Mutants of a minibinder against a DUF3310 domain-containing protein from Thalassomonas

The target is a DUF3310 domain-containing protein from Thalassomonas, possibly one domain of a longer chain.

Target sequence: MKGNNMVKANNKPAPQMSAEFTRLEDWLKVLTSTYSEYPSCSLAKVILYYVGRLMKHEDIMQARDKRCDYFCMHKHWLWLIENTDYRE

Starting minibinder sequence: SLDSEKLHAVALDPKDNPKPPTEARVTINDTVDDLKIKILSSPIKVSITPDGKTLVLKFDKPLKPGDEFEIVVEVTSADGTRTGIMRILVVVIN

Predicted starting complex, target first:
Amino acid sequence: MKGNNMVKANNKPAPQMSAEFTRLEDWLKVLTSTYSEYPSCSLAKVILYYVGRLMKHEDIMQARDKRCDYFCMHKHWLWLIENTDYRE
Amino acid sequence: SLDSEKLHAVALDPKDNPKPPTEARVTINDTVDDLKIKILSSPIKVSITPDGKTLVLKFDKPLKPGDEFEIVVEVTSADGTRTGIMRILVVVIN
Repeated sequence: MKGNNMVKANNKPAPQMSAEFTRLEDWLKVLTSTYSEYPSCSLAKVILYYVGRLMKHEDIMQARDKRCDYFCMHKHWLWLIENTDYRE
Repeated sequence: SLDSEKLHAVALDPKDNPKPPTEARVTINDTVDDLKIKILSSPIKVSITPDGKTLVLKFDKPLKPGDEFEIVVEVTSADGTRTGIMRILVVVIN
């Protein structure tokens, strides 16, 4: 009988993200929100760069679907930069 | 408008500057309006051009991809009645 080693089911550890990863995500949210209001090529390039850093960051292994999300975002922003006319 | 713009993000791309620069220029006022710009915070040496429209960033070390500089400026209308804070994020990409 294996009852005396049980651990309460609700004690799973929270995902631990480094300060660097969190800072990049916080900046990405601000940058993408800004782009929605004031799109520009330079801003899009910064967004692409930050998404690229996030998808390559070692902490991504701890984040459930974030790896896939950032990979798709990276392709999407690269496409946007290549296909958007920023003449305004 | 001073109140509607809280963040400017600027990419420094080596393709636009093939020689590693010791200096970069970031235009923060491309309007006809005269604005007073005051540097509140900067991790690097920064000055403002005489026309008050452009920041001149001076680098004391070679730039590398991933370098980030957050500059905080106070922007005041010409008549002094409207003041806002602008954050300028300069990122060296590739």

The structures and the effects on binding described here are all computed; they are plausible, but no experiment has checked them.

The first mutant, E5M + R87E, is built on the starting design, which serves as the reference. The binder's Glu5 sits in a loop with no steady contact to the target, while its Arg87, on strand 7, lies against the target's Trp27. The double change is predicted to strengthen binding, and it becomes the new reference. Neither new side chain holds a steady contact. Instead, the binder's Ala11 now meets the target's Lys45 and Val46, and its Leu89 reaches Leu31, while a backbone hydrogen bond from Gly66 to Tyr49 is lost. The gain may therefore come from a small resettling of the interface, and the two changes can't be credited separately.

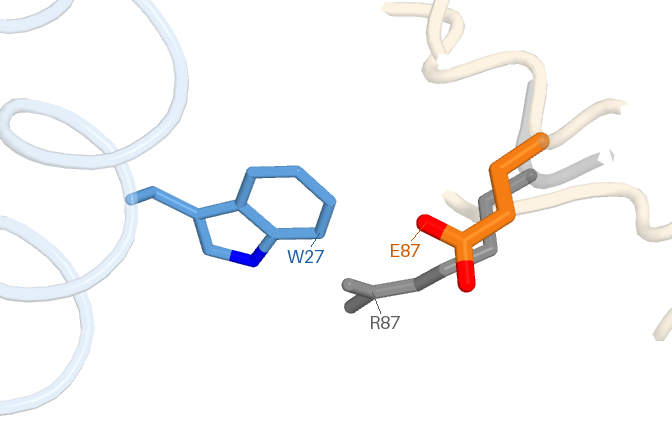
Close-up of R87E, with the old side chain in gray, the new one in orange and the target's Trp27 in blue. Throughout, dashed lines are the polar contacts of just the one model drawn; the discussion ignores those that don't recur across predictions.

The next mutant is L2E + A11V. The binder's Leu2 is in a loop away from the target; its Ala11, on strand 1, rests against the target's Lys45 and Val46. Predicted affinity decreases sharply, so the reference stays. Glu2 still touches nothing, while Val11 contacts Ser42 and Lys45 but no longer Val46. The binder's Leu89 also loses its contact with Tyr50. Valine is bulkier than alanine, and the likely reason is that this close-packed spot has little room for it, though L2E may contribute.

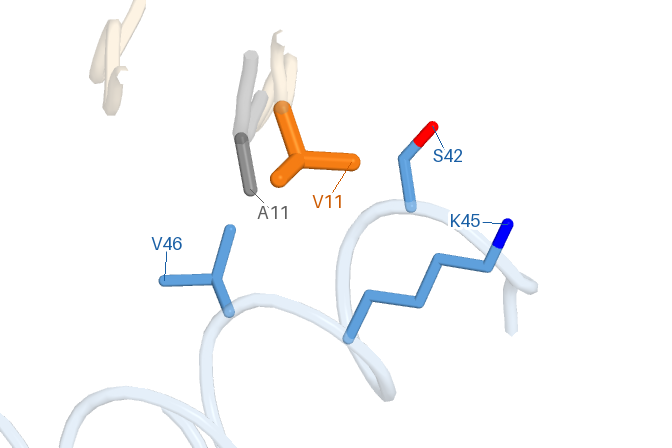
Close-up of A11V beside the target's Ser42, Lys45 and Val46.

M5Y + I93W changes two loop positions. The binder's Met5 has no steady partner, and its Ile93 packs against the target's Tyr49. This mutant is expected to be a much weaker binder, and it is set aside. The model finds no dependable placement for it, so no new contacts can be read. Tryptophan is far larger than isoleucine and may not fit beside Tyr49, but the effect of the tyrosine at position 5 can't be separated out.

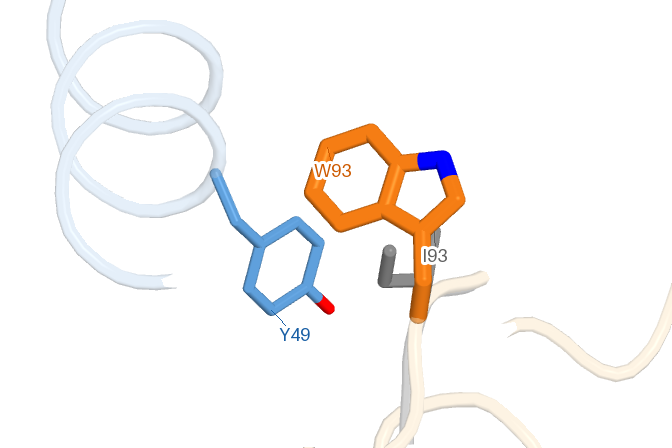
Close-up of I93W near the target's Tyr49, with the mutant laid onto the earlier design's pose.

M5D + V91T again pairs position 5 with a contact residue. The binder's Val91, on strand 7, packs against the target's Val46 and Tyr49. The pair is predicted to be severely damaging, and the reference is unchanged. The modelled complex is no longer well defined. Threonine is close to valine in size but carries a polar hydroxyl, which probably suits this largely apolar patch less well; the new charge at position 5 could also matter.

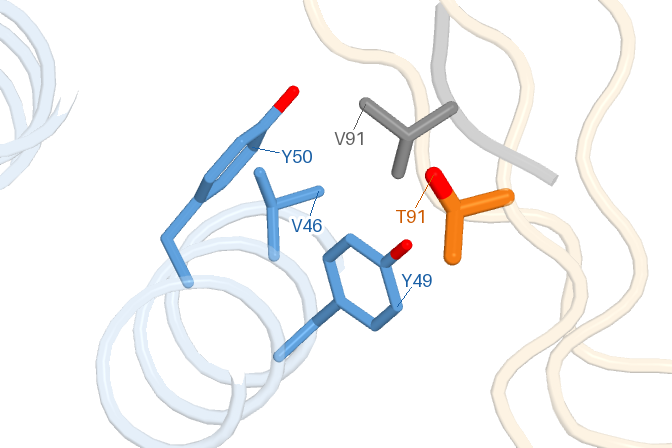
Close-up of V91T with the target's Val46, Tyr49 and Tyr50.

In H8N + I93L, the binder's His8, on strand 1, starts without a steady target contact, and Ile93 starts against Tyr49. The mutant is predicted to weaken binding greatly and isn't carried forward. Yet Leu93 keeps Tyr49 and adds Lys45, Asn8 grazes Trp27, and the binder's Asp13 forms a salt bridge with Lys45. Ala11 trades Val46 for Ser42. These contacts don't explain so large a loss, and they are a reminder that gaining contacts is not the same as gaining predicted affinity.

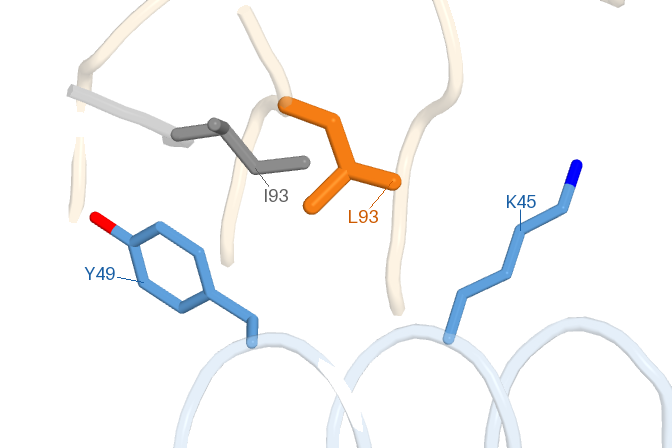
Close-up of I93L with the target's Lys45 and Tyr49.

A9L + A11P alters two alanines on strand 1. The binder's Ala9 makes a backbone hydrogen bond to the target's Ser42 and packs on Val46; Ala11 lies against Lys45 and Val46. Predicted affinity falls steeply, leaving the reference in place. The model can't settle on a binding arrangement. Proline lacks the backbone NH that strands use for hydrogen bonding, so it may disturb this edge of the binder, while leucine adds bulk at position 9. Either could be responsible.

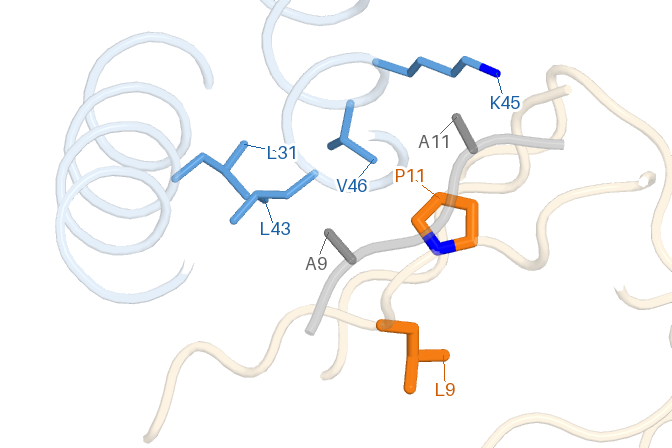
Close-up of A9L and A11P with the target's Leu31, Leu43, Lys45 and Val46.

M5V + E70D joins another change at position 5 to one on strand 6, where the binder's Glu70 packs against the target's Trp27. This mutant is expected to be a stronger binder, and it replaces the reference. Val5 now touches the target's Tyr38, and Asp70 keeps the contact with Trp27, although Ala11 gives up Val46. The new apolar contact at Tyr38 is a reasonable source of the gain, but the shorter acid at position 70 may share in it.

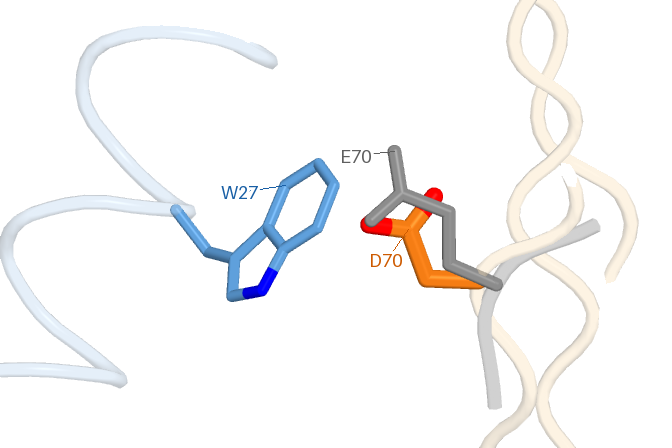
Close-up of E70D next to the target's Trp27.

D70M + E87L replaces two acids with apolar residues. In the reference, the binder's Asp70 packs on the target's Trp27, and its Glu87 only brushes the same ring. The pair is predicted to be highly damaging and is dropped. Met70 still covers Trp27, Leu87 finds no steady partner, and the binder's Lys6 picks up Tyr38. The contacts offer no clear reason for the drop. They do show that a greasy side chain near a tryptophan isn't automatically an improvement.

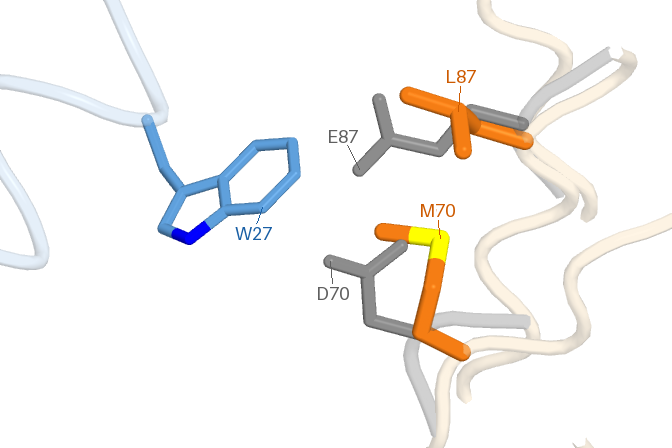
Close-up of D70M and E87L around the target's Trp27.

V10S + E68Y affects strands 1 and 6. The binder's Val10 lightly touches the target's Ser42 and Val46. Its Glu68 is more engaged, with a hydrogen bond to Tyr50 and a salt bridge to Arg53. Binding is predicted to weaken markedly, so the reference holds. The model no longer gives a reliable complex. Tyrosine has no negative charge with which to pair with Arg53, a probable cost, though the change to serine could add to it.

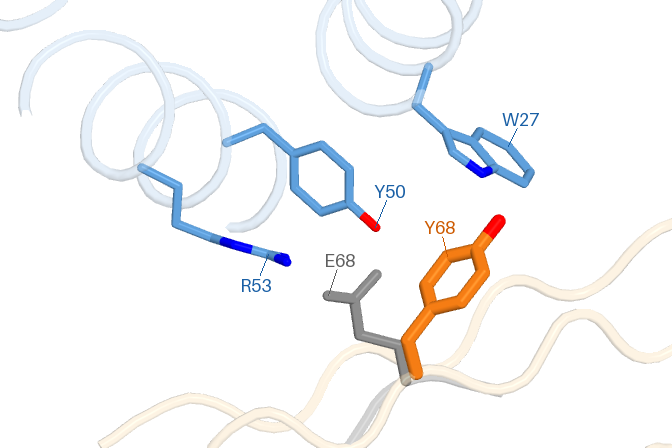
Close-up of E68Y with the target's Trp27, Tyr50 and Arg53, the mutant laid onto the earlier design's pose.

E87M + L89M puts two methionines on strand 7. The binder's Glu87 has only a glancing contact with the target's Trp27, while its Leu89 packs among Trp27, Leu31 and Tyr50. The mutant is expected to bind far less well and is not kept. Its position on the target is left unresolved. Methionine is apolar, like leucine, so lost greasiness is a poor explanation at position 89; its longer, more flexible chain may simply pack less neatly. The loss of the acid at 87 remains an alternative.

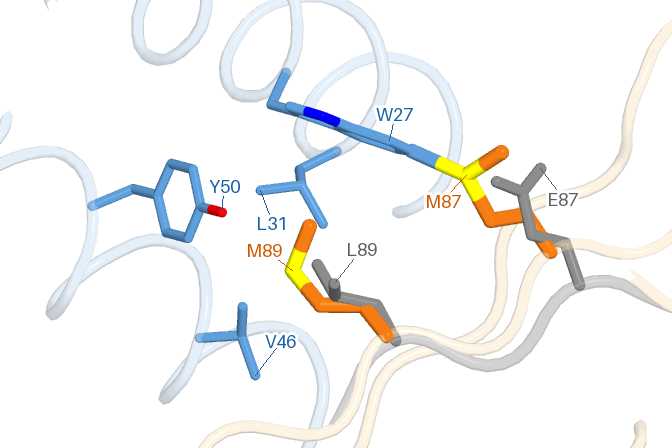
Close-up of E87M and L89M with the target's Trp27, Leu31, Val46 and Tyr50.

A9S + E68A trims one side chain and makes another slightly more polar. The binder's Ala9 has its backbone hydrogen bond to Ser42 and packs on the target's Leu43 and Val46; Glu68 bonds to Tyr50 and Arg53. Predicted affinity drops heavily, and the reference survives. No trustworthy set of contacts emerges. Alanine can't form the charged and polar links that glutamate made, which is the plainer suspect, while serine's hydroxyl may also sit poorly beside Leu43 and Val46.

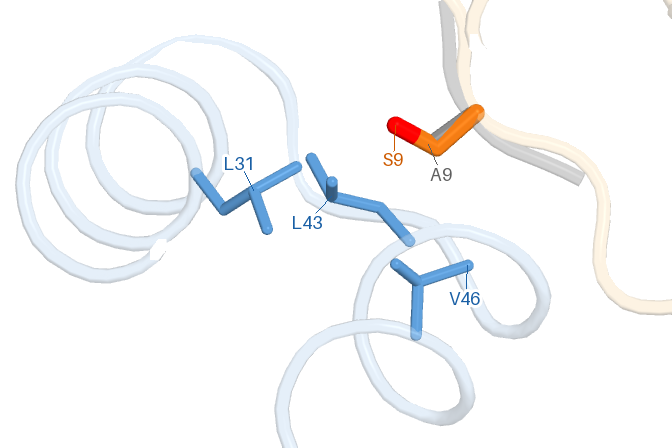
Close-up of A9S with the target's Leu31, Leu43 and Val46, the mutant laid onto the earlier design's pose.

E68Y + N94W brings tyrosine back to position 68 with a different partner. The reference Glu68 holds the target's Tyr50 and Arg53, and the binder's Asn94, in the loop near the end of the chain, hydrogen-bonds to Tyr49. This mutant too is predicted to be a far weaker binder, and the reference remains. The model is again unsure how the two proteins meet. Losing the acid opposite Arg53 fits the result, as does exchanging a small polar asparagine for a bulky tryptophan.

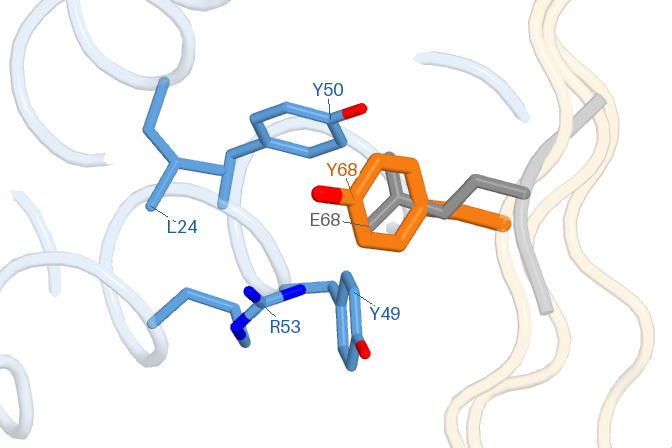
Close-up of E68Y with the target's Leu24, Tyr49, Tyr50 and Arg53.

L89F + V91I keeps both strand 7 positions apolar but enlarges them. The binder's Leu89 packs on the target's Trp27, Leu31 and Tyr50, and its Val91 on Val46, Tyr49 and Tyr50. The pair is predicted to be strongly damaging, and the reference is retained. The computed pose becomes uncertain. Since polarity hardly changes, size and shape are the likelier problem: the surface may already be well filled by leucine and valine.

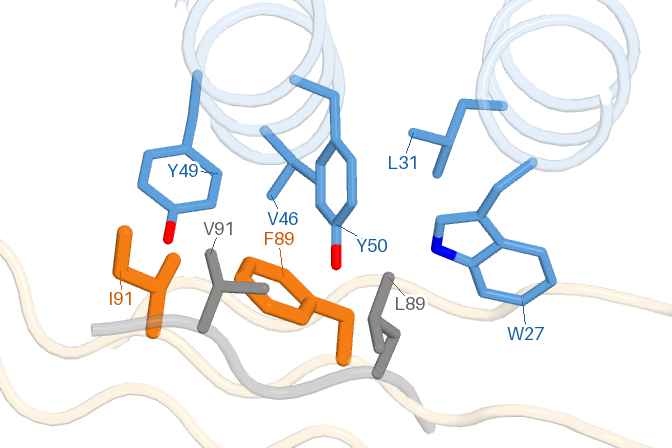
Close-up of L89F and V91I with the target's Trp27, Leu31, Val46, Tyr49 and Tyr50.

A11D + V92A puts an acid where the binder's Ala11 packs against the target's Lys45, and shortens Val92, which just reaches Tyr49. Predicted affinity goes down by a wide margin, so neither change is adopted. No clear interface is modelled. An acid near a lysine might look attractive on charge alone, but aspartate is also larger and more polar than alanine, and this may outweigh any attraction. The smaller side chain at 92 could play a part.

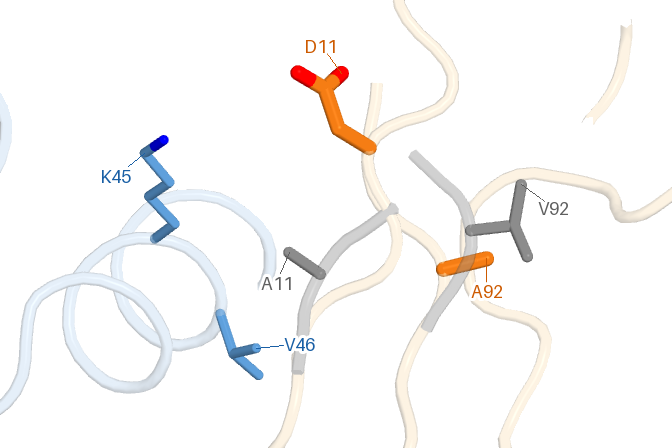
Close-up of A11D and V92A with the target's Lys45 and Val46, the mutant laid onto the earlier design's pose.

E68P + L89D changes two well-connected positions. The binder's Glu68 engages the target's Tyr50 and Arg53, while Leu89 packs on Trp27, Leu31 and Tyr50. The mutant is expected to lose much of its binding, and the reference stands. The model can't place it with any certainty. Proline removes the charge facing Arg53, and aspartate puts a charge among apolar and aromatic neighbors; both are plausible causes.

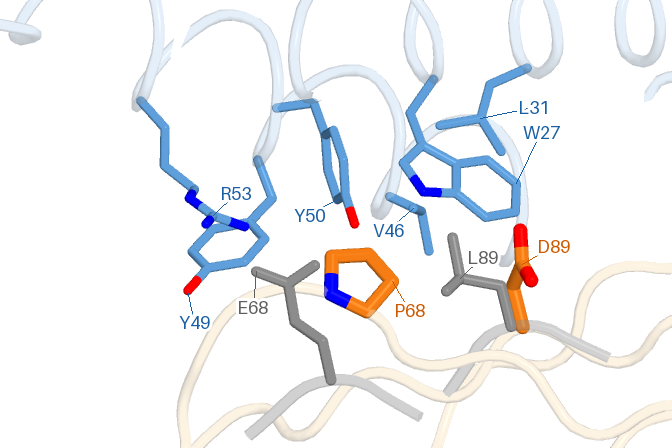
Close-up of E68P and L89D with the target's Trp27, Leu31, Val46, Tyr49, Tyr50 and Arg53, the mutant laid onto the earlier design's pose.

A9L + V10M enlarges two neighbors on strand 1. The binder's Ala9 bonds through its backbone to the target's Ser42 and packs on Leu43 and Val46; Val10 skims Ser42 and Val46. Binding is predicted to weaken severely, and the reference doesn't change. Leu9 now only grazes Val46, Met10 has no steady partner, and the binder's Val91 also loses Val46. The larger side chains probably prevent the strand from sitting as closely as before.

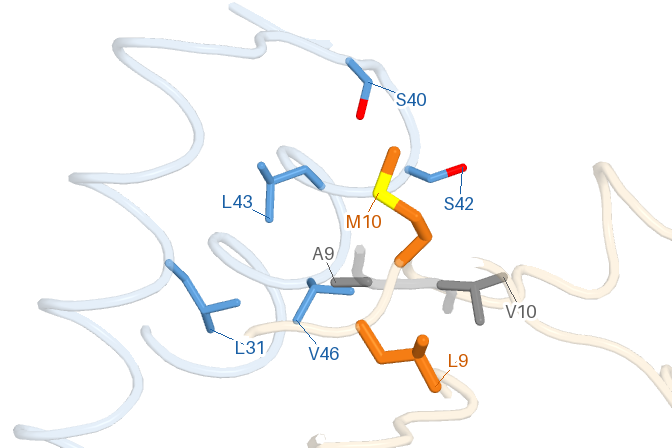
Close-up of A9L and V10M with the target's Leu31, Ser40, Ser42, Leu43 and Val46.

S4Y + V91F introduces two aromatic residues. The binder's Ser4, in a loop, packs on the target's Tyr38 and makes a backbone hydrogen bond to it; Val91 packs on Val46, Tyr49 and Tyr50. The mutant is predicted to be far less favorable than the reference, which is kept. The docking is poorly defined. Phenylalanine is much larger than valine, so crowding is a sensible guess, but tyrosine at position 4 may be just as much to blame.

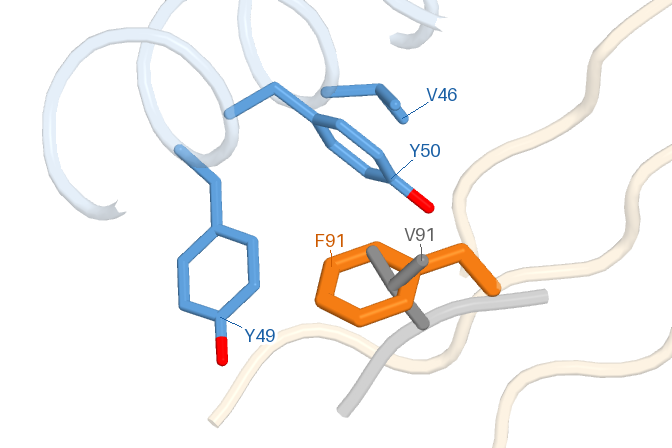
Close-up of V91F with the target's Val46, Tyr49 and Tyr50.

S4L + E68D starts from the same Ser4 contacts with Tyr38 and the same Glu68 links to Tyr50 and Arg53. Predicted affinity decreases greatly, and the changes are discarded. The binder shifts on the target. Leu4 has no steady contact, Asp68 keeps the hydrogen bond to Tyr50 but not the salt bridge to Arg53, and Ala11 loses Lys45. Aspartate is one carbon shorter than glutamate, which may leave its charge out of reach, although the loss at position 4 could be equally important.

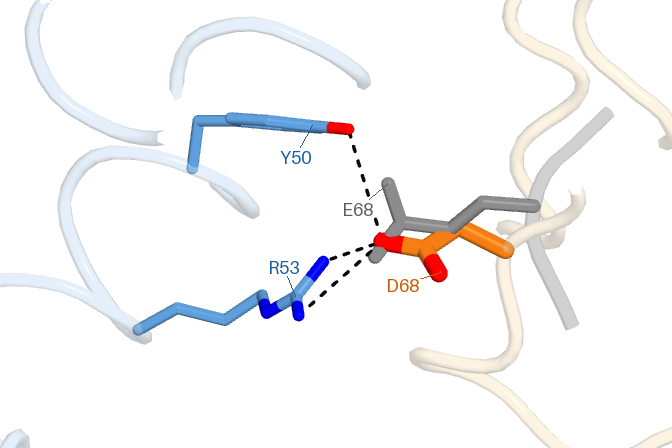
Close-up of E68D with the target's Tyr50 and Arg53.

The best design overall is therefore the M5V + E70D mutant, which differs from the starting design by E5V, E70D and R87E. It is predicted to bind far more strongly than the start.

Final minibinder sequence: SLDSVKLHAVALDPKDNPKPPTEARVTINDTVDDLKIKILSSPIKVSITPDGKTLVLKFDKPLKPGDEFDIVVEVTSADGTRTGIMEILVVVIN

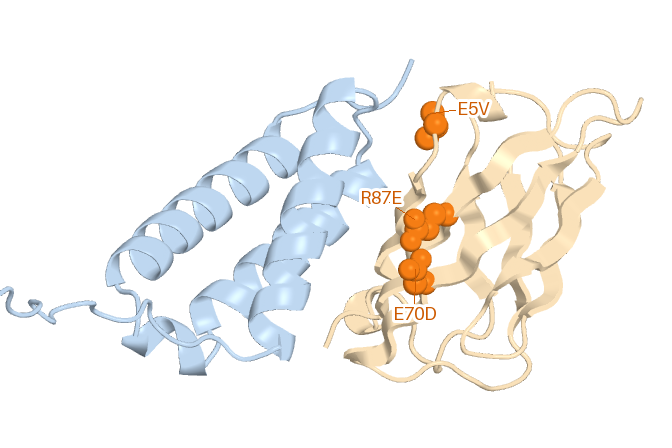
The whole final complex, with the target in pale blue, the binder in pale orange and the side chains that differ from the start as orange spheres.

What the predictions favor is a snug, mostly apolar binder surface with a few well-placed polar links. On strand 7, Leu89 covers the target's Trp27, Leu31 and Tyr50, and Val91 covers Val46, Tyr49 and Tyr50. Every replacement tried at either position, whether polar or larger, belongs to a mutant with a large predicted loss. On strand 1, positions 9 and 11 seem to want small alanines near Ser42, Leu43, Lys45 and Val46; bulk, added polarity and proline are best avoided there.

At position 68, the predictions favor glutamate, long enough and charged to reach Arg53 while bonding to Tyr50. Tyrosine, alanine, proline and aspartate all appear in much weaker mutants. Near Trp27, aspartate at 70 and glutamate at 87 belong to the best design, and the apolar substitutes tried there don't help. In the loops, Ser4 and Val5 meet Tyr38, while Ile93 and Asn94 meet Tyr49, and large aromatic residues at these positions look risky. Because every mutant carries paired changes, these lessons describe consistent patterns, not the proven effect of any single residue.